Interviewer: The target is a VRR-NUC domain-containing protein from Bacteroidota.

Target sequence: MKSLEGKLQTECFKWFRYAYPKYKKLFYAIPNGGSRNKIEAKNLKLQGVVPGVSDTCLAVPRNGYHGLYIEFKYGKNDLSDDQEEFLDEVKKQGYATAVVWTFDEFEKVITEYLK

Starting nanobody: QVQLVESGGGSVQAGGSLRLSCAASGSTISKYNMAWFRQAPGKGREGVAVIGSGTYYADAVKGRFTISQDNAKNTLYLQMNSLKPEDTAMYYCAAINRYRFNILTLNASMYDYWGQGTQVTVSS

Co-folded model of the target and the binder:
Amino acid sequence: MKSLEGKLQTECFKWFRYAYPKYKKLFYAIPNGGSRNKIEAKNLKLQGVVPGVSDTCLAVPRNGYHGLYIEFKYGKNDLSDDQEEFLDEVKKQGYATAVVWTFDEFEKVITEYLK
Amino acid sequence: QVQLVESGGGSVQAGGSLRLSCAASGSTISKYNMAWFRQAPGKGREGVAVIGSGTYYADAVKGRFTISQDNAKNTLYLQMNSLKPEDTAMYYCAAINRYRFNILTLNASMYDYWGQGTQVTVSS
Repeated sequence: MKSLEGKLQTECFKWFRYAYPKYKKLFYAIPNGGSRNKIEAKNLKLQGVVPGVSDTCLAVPRNGYHGLYIEFKYGKNDLSDDQEEFLDEVKKQGYATAVVWTFDEFEKVITEYLK
Repeated sequence: QVQLVESGGGSVQAGGSLRLSCAASGSTISKYNMAWFRQAPGKGREGVAVIGSGTYYADAVKGRFTISQDNAKNTLYLQMNSLKPEDTAMYYCAAINRYRFNILTLNASMYDYWGQGTQVTVSS
């Protein structure tokens, strides 16, 4: 049922909510919507779903950045072309971005961003 | 994948100047946030300056040190002016790929690639 990426993301959210409870409503998942049929997929696209949008966003500005997008990966998996393009676009707009493969990397990223 | 080699260290009297270089190979430095760290004997590595989409300096070096890079030569620089004995340290070049983390940071634990260091000694 849950992927290894999904388990990592779950652990990271549990820790985040414990470590930064005042921001728990501001760190959220962005559903990567997978439709089971062509009609639902078309409707989601028409409703504004964009390929490659990062898994999560922290809507807290810091040090001149407007917020932080984080993509979760596991093992040897890497960014898709759509994911890389999205991260490049939000960097141009003044957002911080990160890609994390482990809980330790996630903890370092969040701790550094929220200093 | 990027390899970093520092040069330009040496001994200088207080008030003097030095220019450090960090030659990069294996990848283009424009893909990275590039930083200088330093380590005095018996102390941890301390951030000095970082360059990426902008620059950021440790308070102890603001106004005296300038970080810069030459993308055509694939080289990072640190111009150090008005040197003080407390600037004596081993100086390290470091890099992190911007897609891994694009924030300008002086936290050593965030950096993936490191050079071997170049010694700077400032005598009074």

Designer: All structures and outcomes here are computed predictions, untested by experiment.

Interviewer: Numbering each chain sequentially, round 1 makes p.Tyr99Gln and p.Asn102Lys in the binder's CDR3 loop. Tyr99 rests on target Leu79. Asn102 lies against target Lys91 and Ala96 and hydrogen-bonds to the backbone of Tyr95 and Thr97. Would this bind better or worse?

Designer: Far worse, by prediction. No reliable bound arrangement emerges. Lysine may be a poor substitute for a short amide bonded to the target's backbone, but either substitution could be responsible.

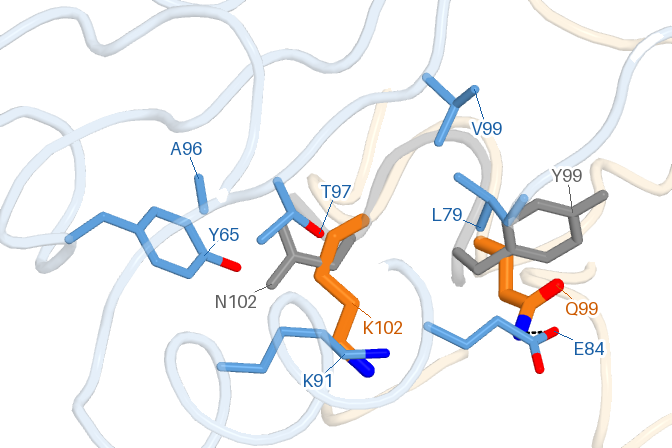
p.Tyr99Gln and p.Asn102Lys near target Leu79, Lys91 and Thr97, with old side chains gray, new ones orange and target residues blue. These views use one predicted model apiece and draw its polar contacts as dashes; the discussion ignores those that don't recur across predictions.

Interviewer: Round 2 is p.Asn107Gly, removing a CDR3 side chain that hydrogen-bonds to target Glu112. How is the favourability of binding affected?

Designer: It is essentially unchanged in the model. Gly107 only grazes Glu112, so that bond seems dispensable. The starting design remains the parent, the best so far.

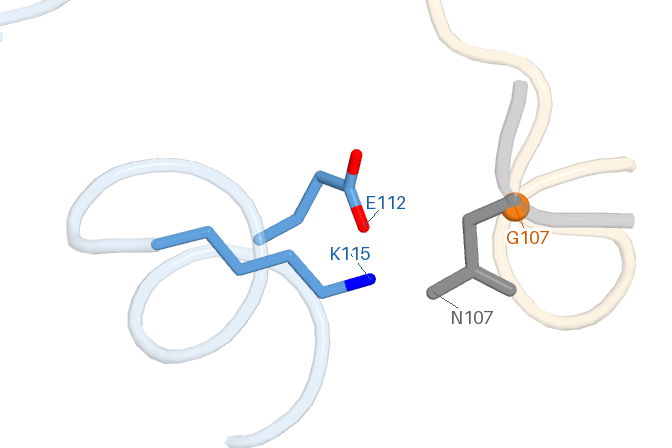
p.Asn107Gly beside target Glu112 and Lys115.

Interviewer: Round 3 is p.Met110Phe. This CDR3 methionine lies against Lys108, Val109 and Glu112 on a target helix. Upgrade or downgrade?

Designer: A predicted upgrade, and the new parent. Phe110 touches the same residues. Its broad, rigid ring probably covers the valine and the carbon stems of the charged side chains better than flexible methionine does.

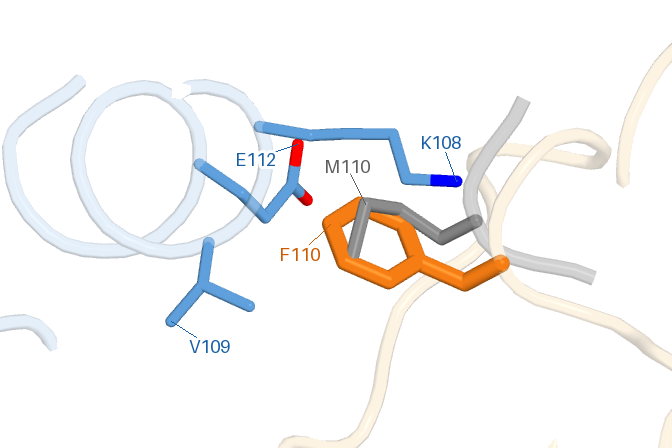
p.Met110Phe with target Lys108, Val109 and Glu112.

Interviewer: Round 4 pairs p.Asn102Gly with p.Phe110Leu, changing the amide that bonds to target Tyr95 and Thr97 and the ring on the helix. How does it compare with the parent?

Designer: It probably underperforms by a wide margin. Gly102 keeps only the backbone pairing with target Thr97, and Leu110 misses target Val109. Both losses could matter, and extra contacts from binder Tyr99 evidently don't compensate.

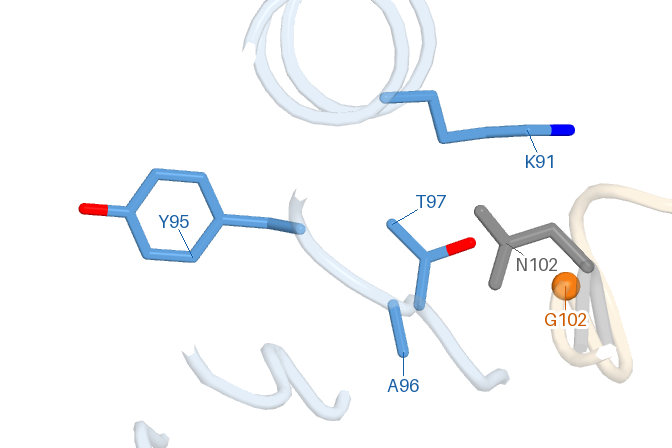
p.Asn102Gly with target Lys91, Tyr95, Ala96 and Thr97.

Interviewer: Round 5 combines p.Asn97Asp, at a binder position with no lasting target contact, and p.Phe110Met, at the ring touching target Lys108, Val109 and Glu112. Weaker or stronger?

Designer: Weaker, as modelled. Asp97 makes no lasting contact either, and Met110 reaches Lys108 and Val109 but not Glu112. Undoing round 3 could explain the drop, leaving the aspartate's effect unknown.

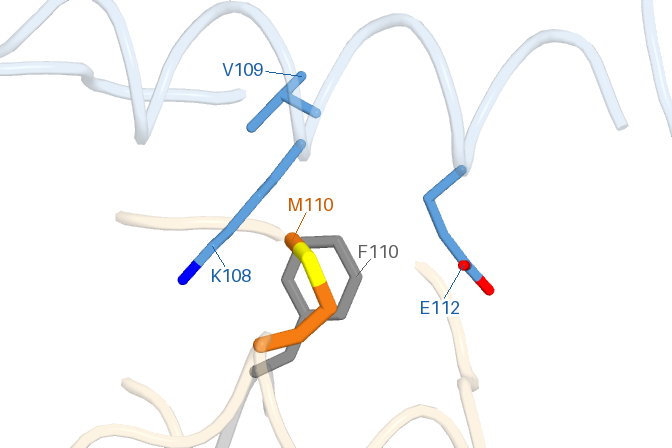
p.Phe110Met with target Lys108, Val109 and Glu112.

Interviewer: Round 6 is p.Leu104Trp in CDR3. The leucine's backbone hydrogen-bonds to Tyr65 in a target loop. Better or worse than the parent?

Designer: Much worse, the model suggests. Trp104 loses that bond and hardly reaches Tyr65. The bulky ring may shift the binder's backbone out of position.

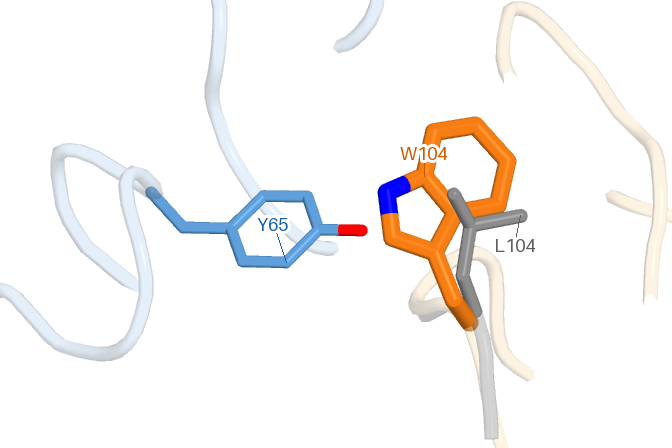
p.Leu104Trp beside target Tyr65.

Interviewer: Round 7 makes p.Tyr99Asn and p.Phe110Tyr. In this parent, Tyr99 hydrogen-bonds to target Asp78 and leans on Leu79, while Phe110 covers the helix patch around target Val109. What happens to the favourability of binding?

Designer: It falls sharply in the prediction. Asn99 retains Leu79 and bonds to target Glu84 and Lys91. Tyr110 bonds to the backbone of target Lys108 but leaves Val109. New hydrogen bonds are no guarantee of improvement, though this pair can't show which substitution costs more.

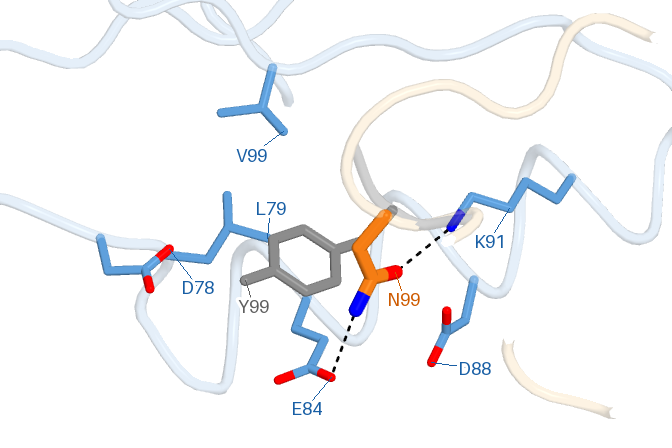
p.Tyr99Asn with target Asp78, Leu79, Glu84 and Lys91.

Interviewer: Round 8 is p.Arg100Lys. This CDR3 arginine pairs its backbone with target Val99, lies on Trp101 and forms a salt bridge with Glu105. Is that an upgrade or a downgrade?

Designer: A sideways move, as computed, so the parent stays. Lysine preserves all those interactions, presumably because it too offers a long stem and a positive tip.

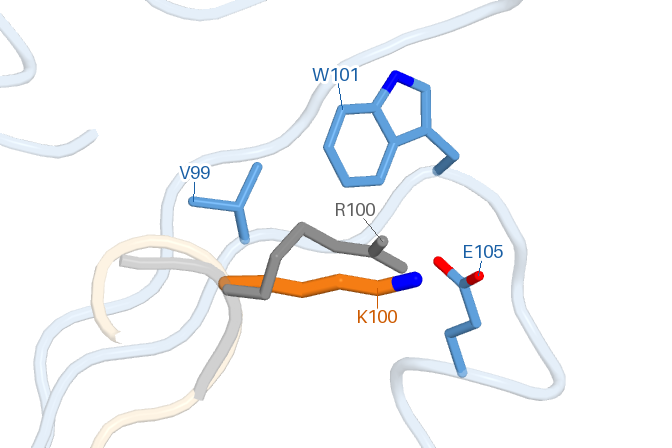
p.Arg100Lys with target Val99, Trp101 and Glu105.

Interviewer: Round 9 brings p.Phe101Trp and p.Asn102Trp. Phe101 sits against target Val109 and Glu112, and Asn102 bonds to the backbone of target Tyr95 and Thr97. How do you evaluate it?

Designer: It is expected to fall far short of the parent. Binder Trp101 touches target Lys108 and Val109. Trp102 spreads from target Tyr65 to Tyr113 but lacks the amide's bonds. Binder Ile103 loses target Ala96 and Tyr113, and binder Thr105 its bond to Glu112, so the large rings seem to displace their neighbours.

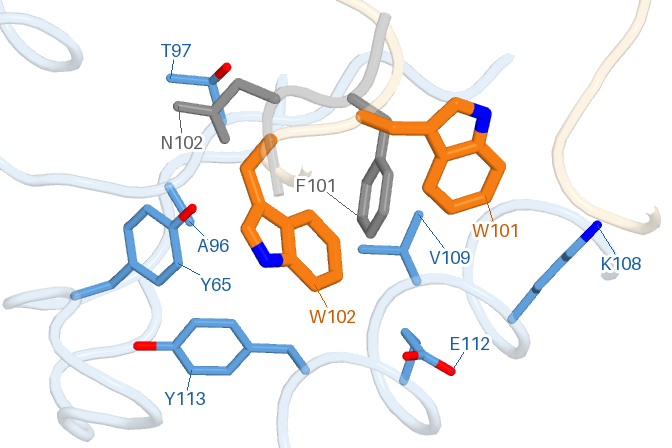
p.Phe101Trp and p.Asn102Trp among target Tyr65, Ala96, Val109 and Tyr113.

Interviewer: Round 10 is p.Arg98Tyr, where the CDR3 backbone hydrogen-bonds to target Lys91. Weaker or stronger?

Designer: Neither, by prediction, and it isn't kept. Tyr98 retains the bond and adds packing against Lys91. A bond made through the backbone plausibly tolerates either side chain.

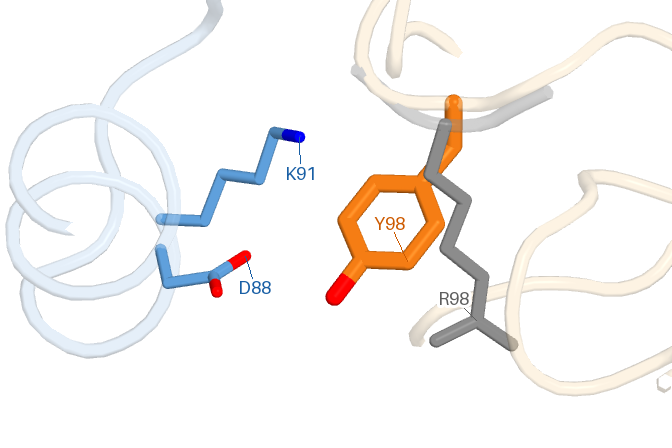
p.Arg98Tyr near target Asp88 and Lys91.

Interviewer: Round 11 is p.Tyr99Lys, replacing the ring that contacts target Asp78 and Leu79. Would it bind better or worse?

Designer: Better, according to the model, and it becomes the parent. Lys99 lies against target Glu84 instead, while binder Phe101 loses touch with Glu112. A positive charge may suit this acidic neighbourhood, but no salt bridge appears, so that explanation is tentative.

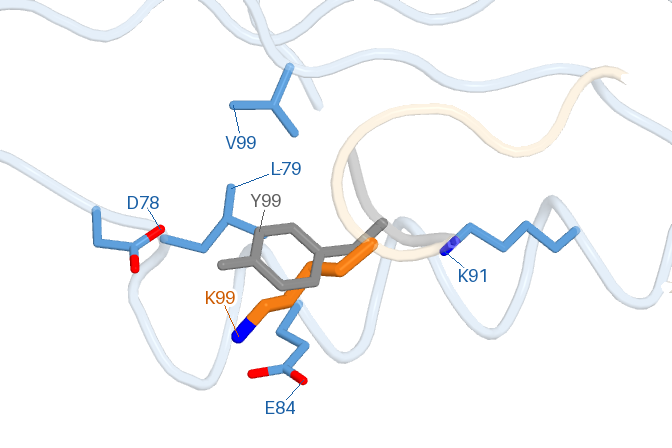
p.Tyr99Lys with target Asp78, Leu79 and Glu84.

Interviewer: Round 12 makes p.Arg100Leu and p.Asn102Met. Arg100 contacts target Val99, Trp101 and Glu105, and Asn102 bonds to target Tyr95 and Thr97. How does the favourability of binding respond?

Designer: The predicted drop is large. Both positions keep their backbone pairing, but Leu100 gives up the salt bridge and Trp101, and Met102 substitutes packing for the amide's bonds. Binder Lys99 gains a salt bridge to target Asp78, yet binder Arg98 and Leu104 lose their backbone bonds. The blame can't be divided.

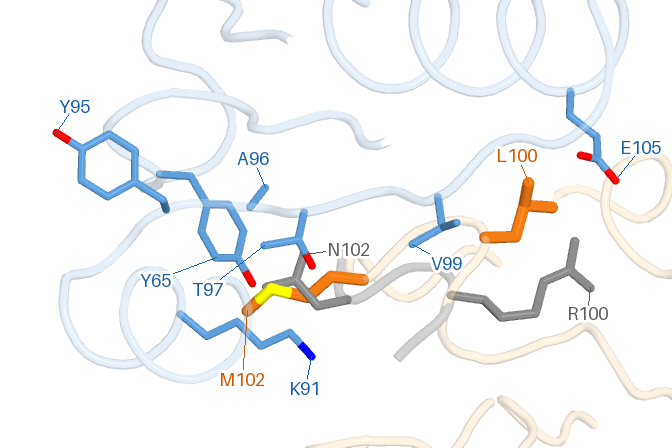
p.Arg100Leu and p.Asn102Met with target Tyr95, Thr97, Val99 and Glu105.

Interviewer: Round 13 is p.Phe110Tyr alone, adding a hydroxyl to the ring on target Lys108, Val109 and Glu112. Upgrade or downgrade?

Designer: A steep downgrade in the model. As in round 7, tyrosine bonds to the Lys108 backbone and loses Val109. Accommodating the hydroxyl probably pulls the ring off its hydrophobic seat. This substitution could account for that earlier result too.

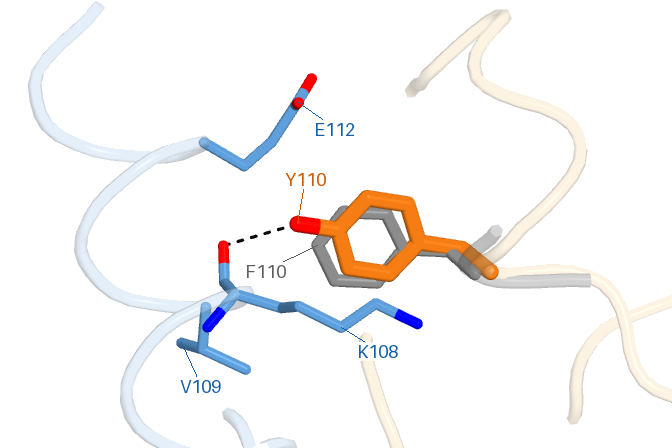
p.Phe110Tyr with target Lys108, Val109 and Glu112.

Interviewer: Round 14 is p.Phe110Arg, at the same helix contact. How does it measure up to the parent?

Designer: It probably does far worse, and the model finds no convincing way to dock it. Despite nearby target glutamates, a flexible, charged side chain seems unable to replace the ring's packing.

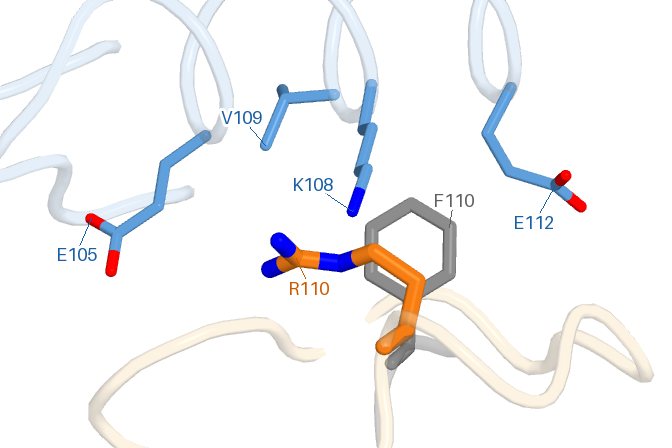
p.Phe110Arg near target Glu105, Lys108, Val109 and Glu112.

Interviewer: Round 15 is p.Asn102Leu alone. The asparagine touches target Lys91 and Ala96 and bonds to the backbone of Tyr95 and Thr97. Weaker or stronger?

Designer: Predicted to be much weaker. Leu102 keeps Lys91 and the backbone pairing with Thr97, but its side chain cannot hydrogen-bond. Binder Arg98, Leu104 and Asn107 lose their bonds as well. Since leucine is similar in size, the amide itself seems to hold the loop in place.

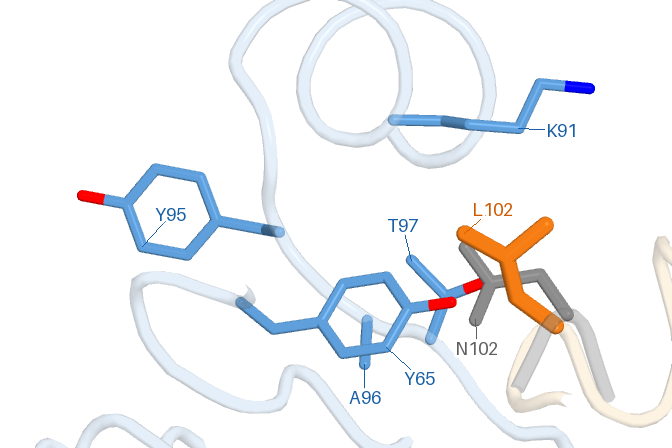
p.Asn102Leu with target Lys91, Tyr95, Ala96 and Thr97.

Interviewer: Round 16 is p.Thr105Val. This CDR3 threonine both touches and hydrogen-bonds to target Glu112. Better or worse than the parent?

Designer: Worse, as predicted by the model. Valine has nearly the same shape and still touches Glu112, so the missing hydroxyl bond is the likely cost.

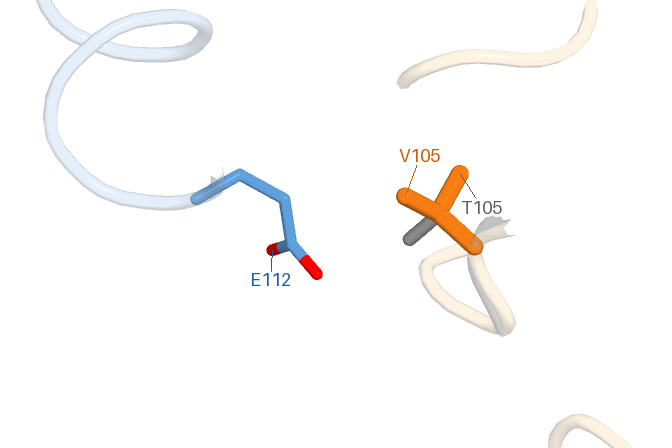
p.Thr105Val beside target Glu112.

Interviewer: Round 17 pairs p.Arg100His with p.Phe101Leu. Arg100 contacts target Val99, Trp101 and Glu105, while Phe101 now touches only target Val109. What does this do to the favourability of binding?

Designer: It rises in the prediction, making this the parent. His100 gives up the Glu105 salt bridge but bonds to target Asp78, lies against Val99 and Trp101, and keeps the backbone pairing. Leu101 settles on target Ala98. The more compact pair may fit the target strand better, though neither can be credited alone.

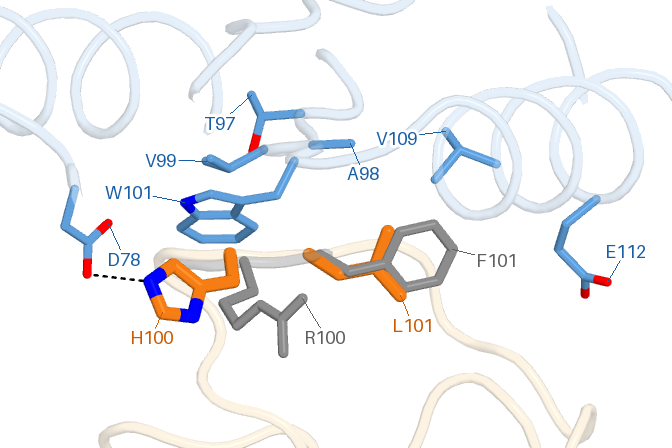
p.Arg100His and p.Phe101Leu with target Asp78, Ala98, Val99 and Trp101.

Interviewer: Round 18 is p.Phe110Val, where the ring still covers target Lys108, Val109 and Glu112. An upgrade or a downgrade?

Designer: A large computed downgrade. Val110 merely brushes Lys108. It is hydrophobic, but apparently too short to span the patch.

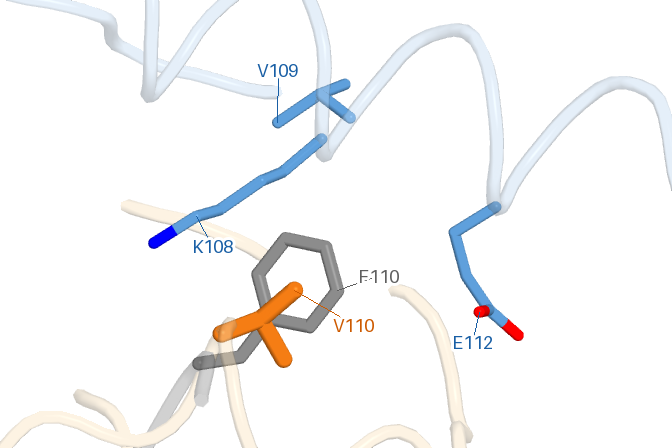
p.Phe110Val with target Lys108, Val109 and Glu112.

Interviewer: Round 19 puts p.Phe110Arg into this parent, replacing that same ring on the helix. How does it compare?

Designer: It is expected to trail far behind. Arg110 turns toward target Glu105 and bonds to the backbone of target Val99, abandoning the ring's patch. Binder Leu104 and Ser109 lose their backbone bonds, suggesting that the disturbance spreads along the loop.

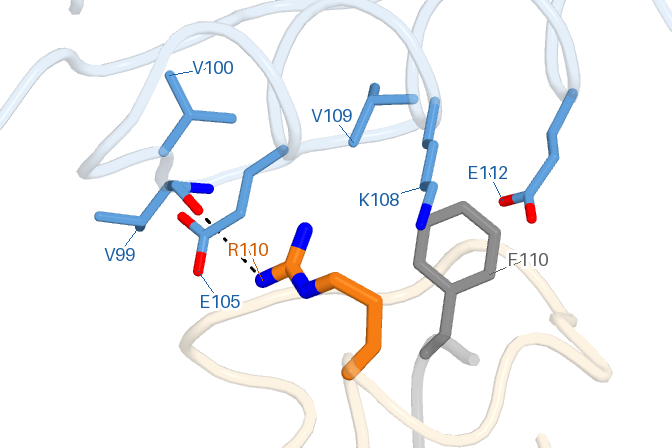
p.Phe110Arg with target Val99, Glu105, Lys108 and Val109.

Interviewer: Which design comes out best overall?

Designer: The one from round 17, carrying p.Tyr99Lys, p.Arg100His, p.Phe101Leu and p.Met110Phe. It is predicted to bind far better than the starting nanobody, with a confidently modelled interface.

Its sequence: QVQLVESGGGSVQAGGSLRLSCAASGSTISKYNMAWFRQAPGKGREGVAVIGSGTYYADAVKGRFTISQDNAKNTLYLQMNSLKPEDTAMYYCAAINRKHLNILTLNASFYDYWGQGTQVTVSS

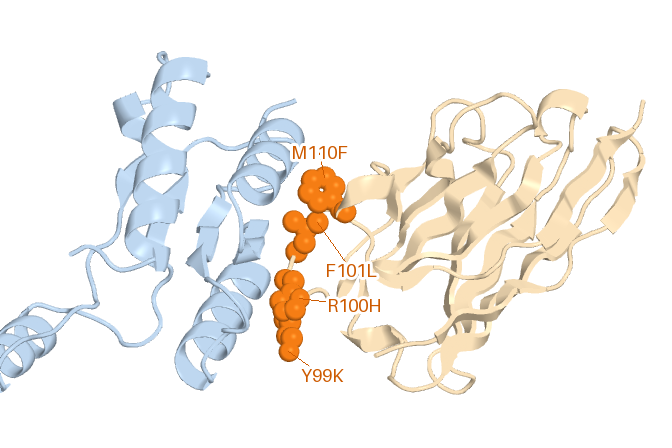
The whole final complex, with the target pale blue, the binder pale orange and side chains that differ from the start as orange spheres.

Interviewer: So what does this target want from a binder?

Designer: The predictions favor a CDR3 that pairs with the target's strand and covers the neighbouring helix. On the strand, they favor Asn102, whose amide bonds to the backbone of target Tyr95 and Thr97, with binder Ile103 lying against target Ala96 and Tyr113. On the helix, they favor a nonpolar ring, Phe110, across target Lys108, Val109 and Glu112, and the hydroxyl of Thr105 bonded to Glu112.

Elsewhere there is more freedom. Lysine is favored over tyrosine at binder position 99, near the target's acidic residues, although it ends up resting on Leu79. His100 and Leu101 are favored as a pair. Position 98 tolerates tyrosine and position 107 glycine.

The predictions argue against replacing Asn102, removing the hydroxyl at 105, putting tryptophan at 104, or placing a short, hydroxyl-bearing or positively charged side chain at 110. New contacts seem to be worth little when they displace these anchors.